# Side-chain changes in a minibinder against a Spo0A C-terminal domain-containing protein

The target is the sporulation initiation factor Spo0A C-terminal domain-containing protein from Eubacteriales.

Target sequence: MDWRILSLNYRQIISRLLDCLGANNSCTGYDYIIYGLLLVMDDVKRINLITKSLYIDIAKFYNTSWNCVEKNIRAVVNSIWNSGNEELLEIIFKKSMQKKKLTNKQFFRYMYEYISVLYSKASIEDYNFCFTCPISQHYCKWLDEFYKNVKSQSEN

Starting binder sequence: MTLDEAEEIAIEALERGAPTQEIIRLLAQVLRAAKATGSKENRRRAEMFVYESANVVYMQRLNQ

The two are predicted to dock like this:
């Protein structure tokens, strides 16, 4: 699978999830989280060395310091936790089970795990013109019709 | 047009957020190019490419 197409898909999913959680897309930390999660989807080991690997890589890309990255990400994570969508906070982070606010590391871990579940595929041979929605993982009529249109045009 | 060339054209269109009808046409060409190779592996590769591209277009529409 070509990473360029996978990263486009991940970027769209991450952006939608952040918006649904209530993140402000004008905040610098919003962009840092999107890029950080793309790096994590490429190599999850980056979470284990969050300061020495993840923050440094984000900081290099945005031409800033790792301290700036950490602080801006923390601001978004705190805002989501305190004022975000409570249904999604329960679904993604199991907020009712948490004793403390999420750390940035926990935020990335939970988001990684949730996105990995969302981004599931079955073999294409198993589908008879059905596709699952990346967000809900239920049958999506729009995706099914999209695929049918592509197949129809390929035969002309 | 080769399968690689057809895929590259489609990726560039996805990156610029091209209209859905243009993406459908380009993905159809990817499937045609894969079929022309006579390779079962290339057909599977192209089907996976179409599936991933459909997800990109779908998410772009939700974000509009």

All structures and binding outcomes here are predictions from modelled complexes, not measurements.

## Step 1: E52N

This step examines E52N, in binder helix 3, and predicted binding is enhanced. Glu52 lies against target Met1, Ile5 and Tyr119 and hydrogen-bonds to Asn9 and Tyr119. The shorter, neutral Asn52 engages only target Asn9, keeping that hydrogen bond. Elsewhere, binder Tyr51 meets target Tyr119 and the backbone of binder Leu62 bonds to target Arg16. A compact amide may let the helix settle better. The change is carried forward into the current lead.

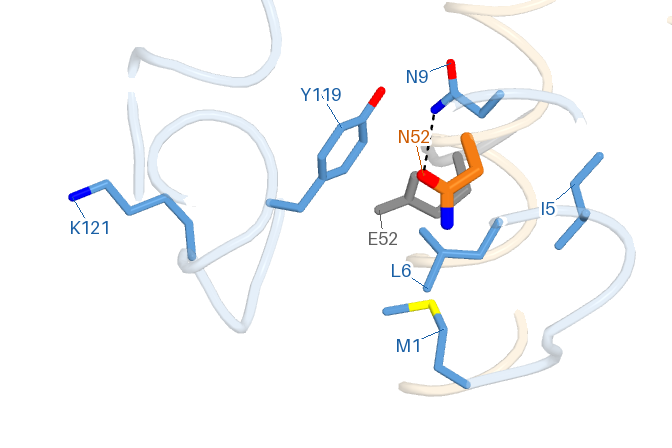
E52N beside target Met1, Ile5, Asn9 and Tyr119, with the old side chain in gray, the new one in orange and target residues in blue. Here and below, any dashes link polar atoms that lie close in one sampled model; the discussion ignores those that don't recur across predictions.

## Step 2: M59Q

M59Q in helix 3, compared with the current lead, produces looser predicted binding. Met59 rests among target Gln12, Ile13, Arg16, Pro134 and Ile135. The variant cannot be placed reliably, so its contacts are unknown. A polar amide is probably a poor substitute for methionine against the target's isoleucines and proline. Met59 stays.

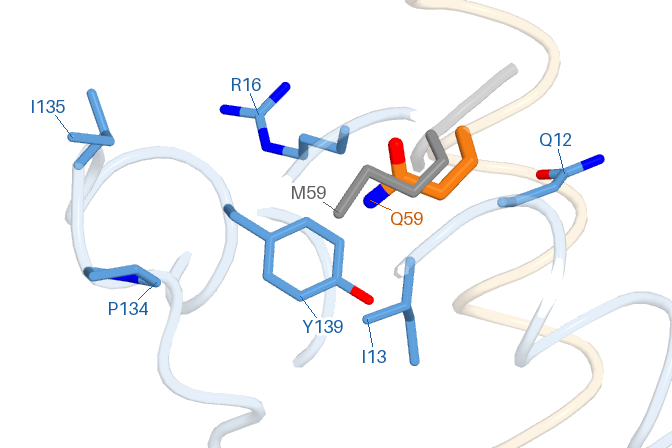
M59Q with target Gln12, Ile13, Arg16, Pro134 and Ile135.

## Step 3: E47Q

Versus the current lead, E47Q in helix 3 is predicted to bind about equally well. Glu47 only grazes target Lys151 in this design, and Gln47 lies against target Phe129 instead. Binder Leu31 loses target Lys151, and binder Met59 loses target Ile13. The charge appears dispensable at this stage, but removing it brings no advantage and Glu47 is retained.

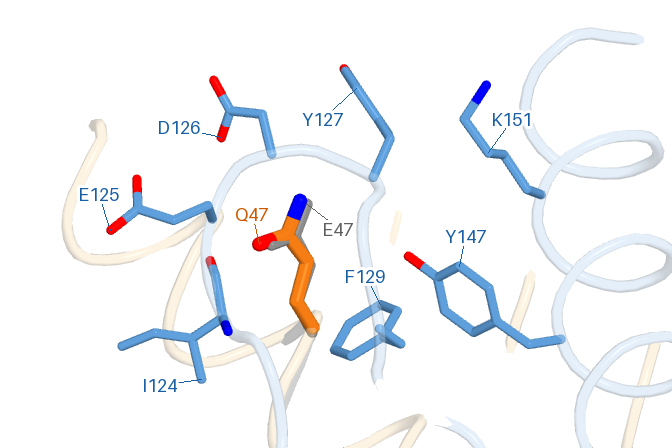
E47Q with target Phe129, Tyr147 and Lys151 among the surrounding residues.

## Step 4: E15N

With the current lead as the baseline, E15N in helix 1 lowers predicted affinity. Glu15 has only marginal contact with target Leu8, whereas Asn15 hydrogen-bonds to target Gln12. However, binder Asn52 loses its bond to target Asn9, and binder Tyr51 and Val56 leave target Tyr119 and Leu8, respectively. The disturbance along helix 3 may outweigh the new bond, and the change is dropped.

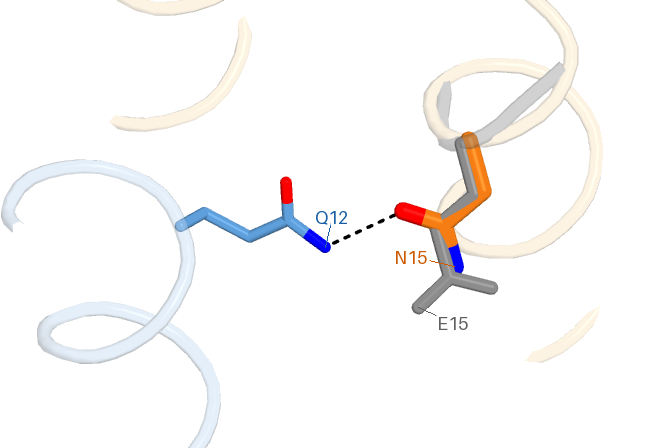
E15N with target Gln12, the old binder superimposed on the new pose.

## Step 5: V56A

Here V56A, in helix 3, is examined, and modelled binding is diminished. Val56 sits against target Leu8 and Asn9. No dependable pose emerges for the variant, but alanine's single methyl group plausibly covers too little of this target helix. Val56 stays.

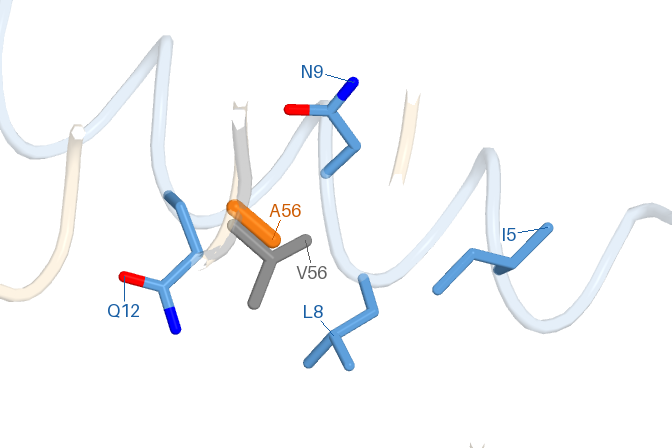
V56A with target Ile5, Leu8, Asn9 and Gln12, the variant superimposed on the earlier design's pose.

## Step 6: E15L

E15L, set against the current lead, gives looser computed binding. Glu15 skims target Leu8, and Leu15 does little more, brushing target Arg4 and Leu8. Binder Glu8 now approaches the like-charged target Asp2, and binder Asn52 loses its bond to target Asn9. Both replacements at position 15 cost this bond, which suggests that glutamate helps indirectly to position the binder. Glu15 is kept.

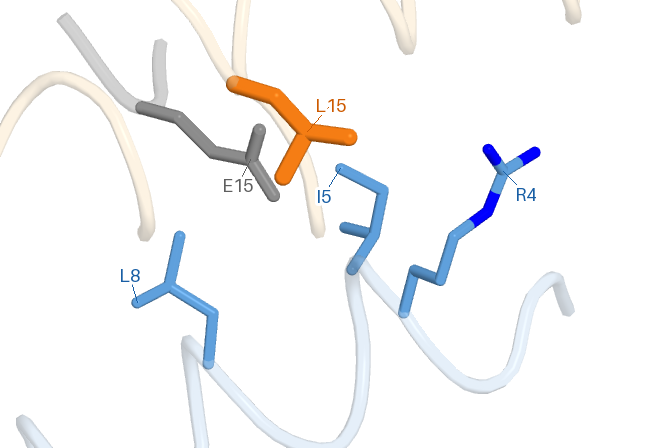
E15L with target Arg4, Ile5 and Leu8.

## Step 7: I24L

Versus the current lead, I24L in helix 2 is predicted to bind better. Both side chains contact target Phe146, Asn149, Val150 and Gln153, so the partners alone do not explain the gain. Leucine branches farther from the backbone and generally favors helices, which may improve the fit. Binder Leu31 also regains target Val150, although binder Asn52 loses its bond to target Asn9. Leu24 joins the current lead.

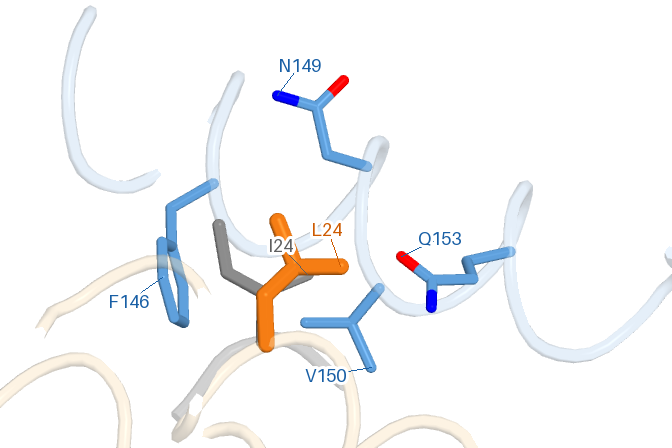
I24L with target Phe146, Asn149, Val150 and Gln153.

## Step 8: V56I

Relative to the current lead, V56I raises predicted affinity. Ile56 keeps valine's contacts with target Leu8 and Asn9 and extends to target Ile5, while binder Asn52 recovers its hydrogen bond to target Asn9. Together with the alanine result, this suggests that the site rewards fuller nonpolar coverage of the target's first helix. Ile56 is carried forward.

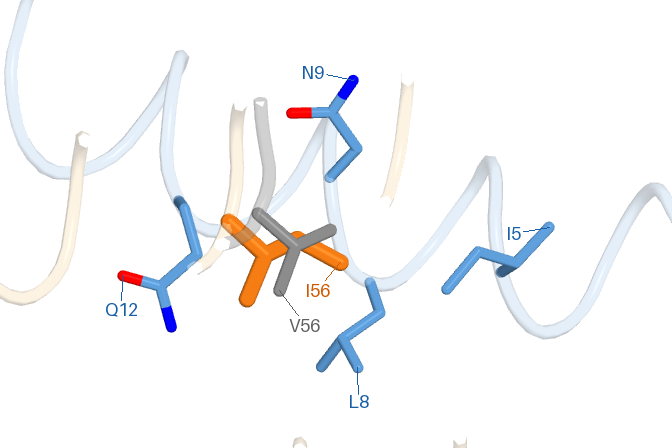
V56I with target Ile5, Leu8, Asn9 and Gln12.

## Step 9: N55Q

This step examines N55Q, in helix 3, and computed binding is enhanced. Asn55 touches target Asn9 and Pro134 without a hydrogen bond. Gln55 stays against the proline and bonds to target Asn9, probably because the extra methylene gives its amide the necessary reach. Binder Tyr51 also gains a bond to the backbone of target Leu118. Gln55 enters the current lead.

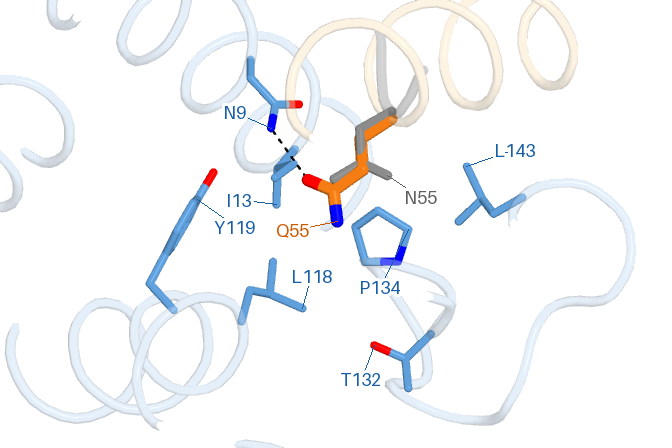
N55Q with target Asn9, Leu118, Pro134 and their neighbors.

## Step 10: I56A

I56A, compared with the current lead, produces much looser predicted binding. Isoleucine's packing against target Ile5, Leu8 and Asn9 disappears, and Ala56 makes only a backbone hydrogen bond to that asparagine. The predicted order at this position, isoleucine over valine over alanine, points to a need for hydrophobic bulk. Ile56 stays.

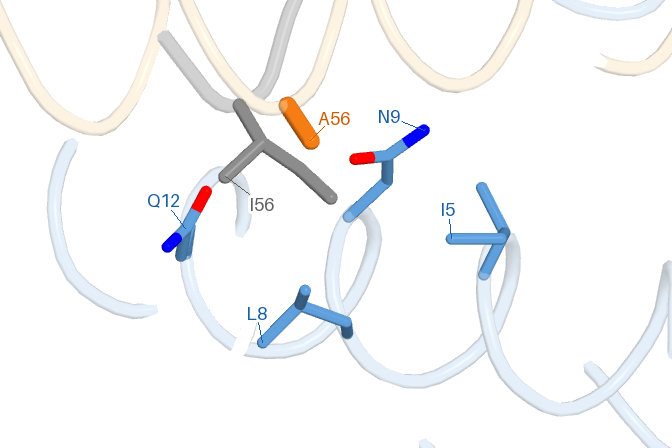
I56A with target Ile5, Leu8, Asn9 and Gln12.

## Step 11: N52L

Versus the current lead, N52L is predicted to bind far worse. Asn52 by now hydrogen-bonds to both target Asn9 and Tyr119. Leucine is similar in size and touches the same residues, but its side chain can bond to neither. Covering these polar groups without satisfying them is a likely cause of the decline. Asn52 is retained.

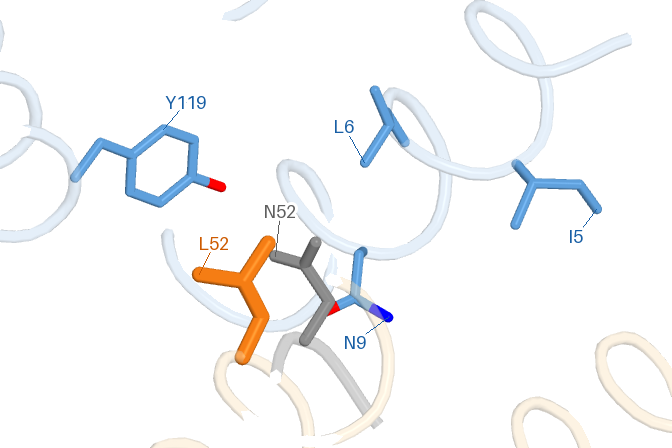
N52L with target Ile5, Leu6, Asn9 and Tyr119.

## Step 12: M59G

With the current lead as the baseline, M59G sharply lowers predicted affinity. Met59 spans target Gln12, Ile13 and Pro134, linking a helix and a loop, whereas Gly59 scarcely reaches target Gln12 and Arg16. Binder Gln55 also loses its bond to target Asn9. As with glutamine, lost nonpolar packing is the probable cost, and glycine may additionally destabilize helix 3. Met59 stays.

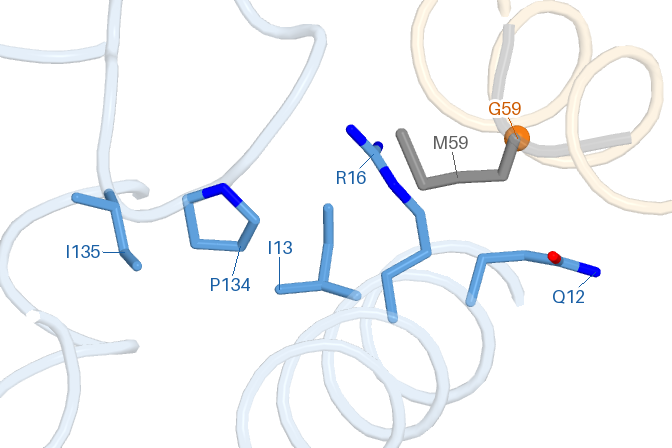
M59G with target Gln12, Ile13, Arg16, Pro134 and Ile135.

## Step 13: E7D

Here E7D, in helix 1, is examined, and modelled binding is greatly diminished. Glu7 lies against target Met1, while Asp7 meets target Ile5. Binder Tyr51 and Gln55 lose their respective bonds to the target's Leu118 backbone and Asn9. Since the charge is unchanged, aspartate's shorter reach or weaker helix preference may be responsible, though the local contacts hardly explain so large an effect. The change is dropped.

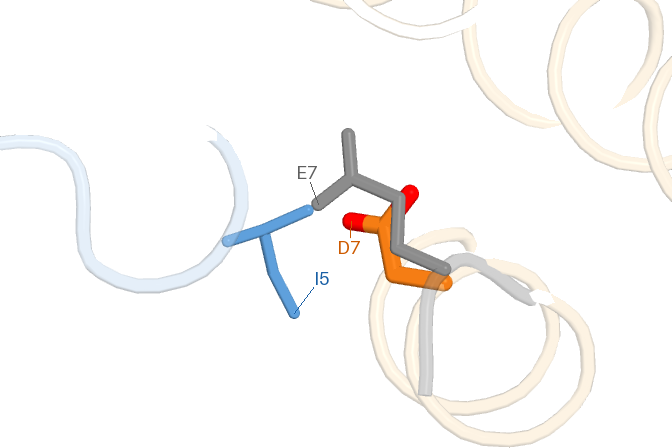
E7D with target Ile5, the old binder superimposed on the new pose.

## Step 14: E7R

E7R, set against the current lead, gives roughly equivalent predicted binding. Glutamate's contact with target Met1 gives way to a glancing one with target Asp2. Binder Tyr51 again loses its bond to target Leu118, while binder Gln55 gains one to the backbone of target Thr132. Tolerance of a charge reversal suggests that length or helix preference matters more here than charge. Glu7 is kept.

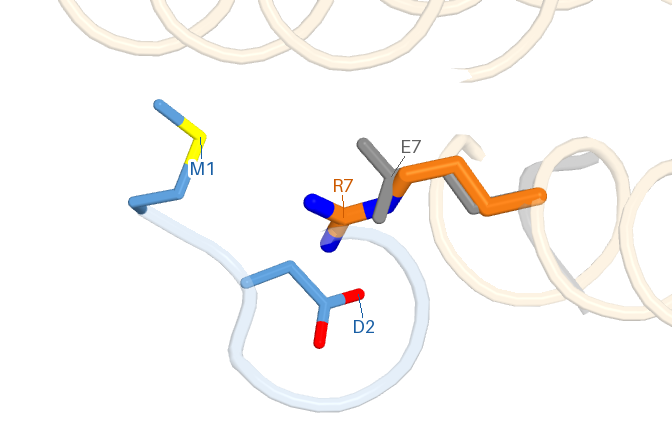
E7R with target Met1 and Asp2.

## Step 15: A28Y

Versus the current lead, A28Y in helix 2 is expected to bind worse. Ala28 fits against target Gln153 and Ser154, while Tyr28 touches only the glutamine. Binder Leu24 loses contact with target Gln153, binder Arg32 loses its bond to that residue's backbone, and the salt bridge from binder Glu8 to target Arg4 breaks. The ring is probably too large for these closely spaced helices. Ala28 stays.

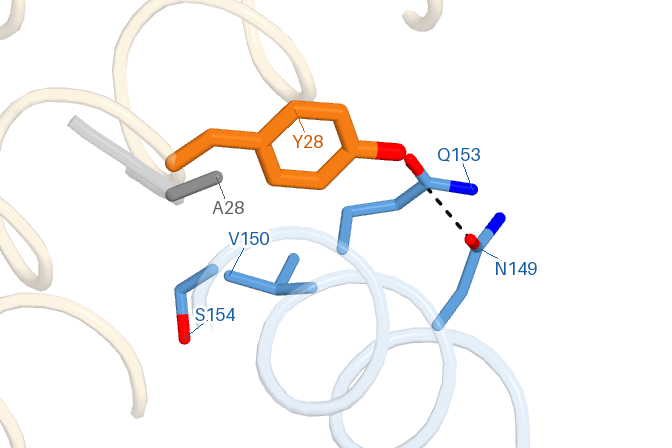
A28Y with target Asn149, Val150, Gln153 and Ser154.

## Step 16: Q55A

Relative to the current lead, Q55A greatly lowers computed affinity. Gln55 bonds to target Asn9 and rests on Pro134, whereas Ala55 makes only faint contact with target Pro134 and Leu143. Binder Asn52 also loses its bond to target Tyr119, and binder Ile56 leaves target Leu8. With asparagine also inferior, the position seems to need both length and a polar tip. Gln55 is retained.

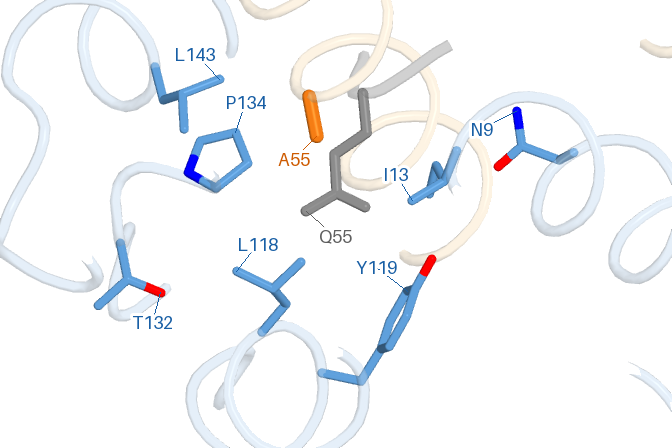
Q55A with target Asn9, Tyr119, Pro134, Leu143 and their neighbors.

## Step 17: Y51M

This step examines Y51M, in helix 3, and predicted binding is strongly diminished. Tyr51 lies against target Tyr119, Ile124 and Cys130 and bonds to the Leu118 backbone. Met51 keeps target Cys130 but shifts to Tyr127 and Phe129, without the bond. Because E7R loses the same bond at no evident cost, the aromatic packing probably matters too. Tyr51 stays.

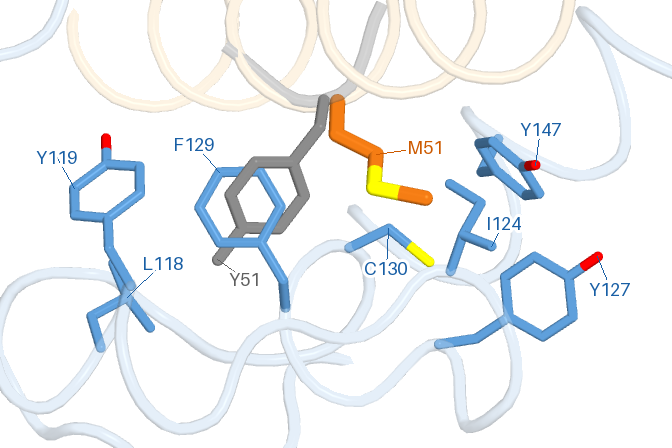
Y51M with target Leu118, Tyr119, Ile124, Tyr127, Phe129 and Cys130.

## Step 18: E47A

E47A, compared with the current lead, produces much looser predicted binding. In this design Glu47 forms a salt bridge with target Lys151, which Ala47 exchanges for contact with target Phe129. Target Tyr119 also loses its contact with binder Met48 and its hydrogen bond to binder Asn52. Glutamine is tolerated in step 3, where the lead lacks the salt bridge, so the penalty could reflect the missing bridge, the loss of a long polar side chain, or both. Glu47 is kept.

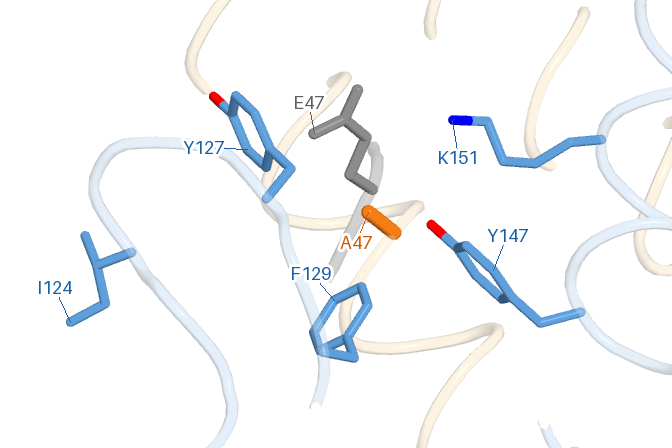
E47A with target Ile124, Tyr127, Phe129, Tyr147 and Lys151.

## Final design

The best design carries I24L+E52N+N55Q+V56I. It is predicted to bind far better than the starting binder, and its interface is modelled with confidence.

Final binder sequence: MTLDEAEEIAIEALERGAPTQEILRLLAQVLRAAKATGSKENRRRAEMFVYNSAQIVYMQRLNQ

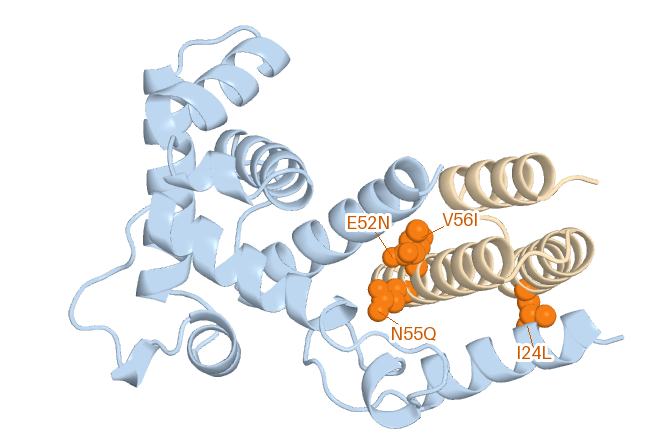
The final complex, with the target in pale blue, the binder in pale orange and the side chains that differ from the start as orange spheres.

## What the target wants from a binder

The predictions favor an interface centered on binder helix 3, with polar and nonpolar side chains matched closely to their partners. Target Asn9 is best served by two binder amides: a short Asn52, which also bonds to target Tyr119, and a longer Gln55. Around them, the models prefer substantial hydrophobic groups: binder Ile56 against target Ile5 and Leu8, binder Met59 between target Ile13 and Pro134, and the ring of binder Tyr51 against target Tyr119, Ile124 and Cys130.

Binder helix 2 covers the target's C-terminal helix, where the predictions favor leucine at binder position 24 and a small residue at 28. Binder positions 7 and 47 appear to suit long polar side chains, and glutamate is the best of those tried at 15. Binder Leu27, Leu31, Val50 and Tyr58 also pack against the target's C-terminal region, but their importance is untested.

The predictions argue against trimming binder positions 7, 47, 55, 56 or 59, replacing the ring at 51, placing a nonpolar group at 52 or a polar one at 59, and crowding position 28.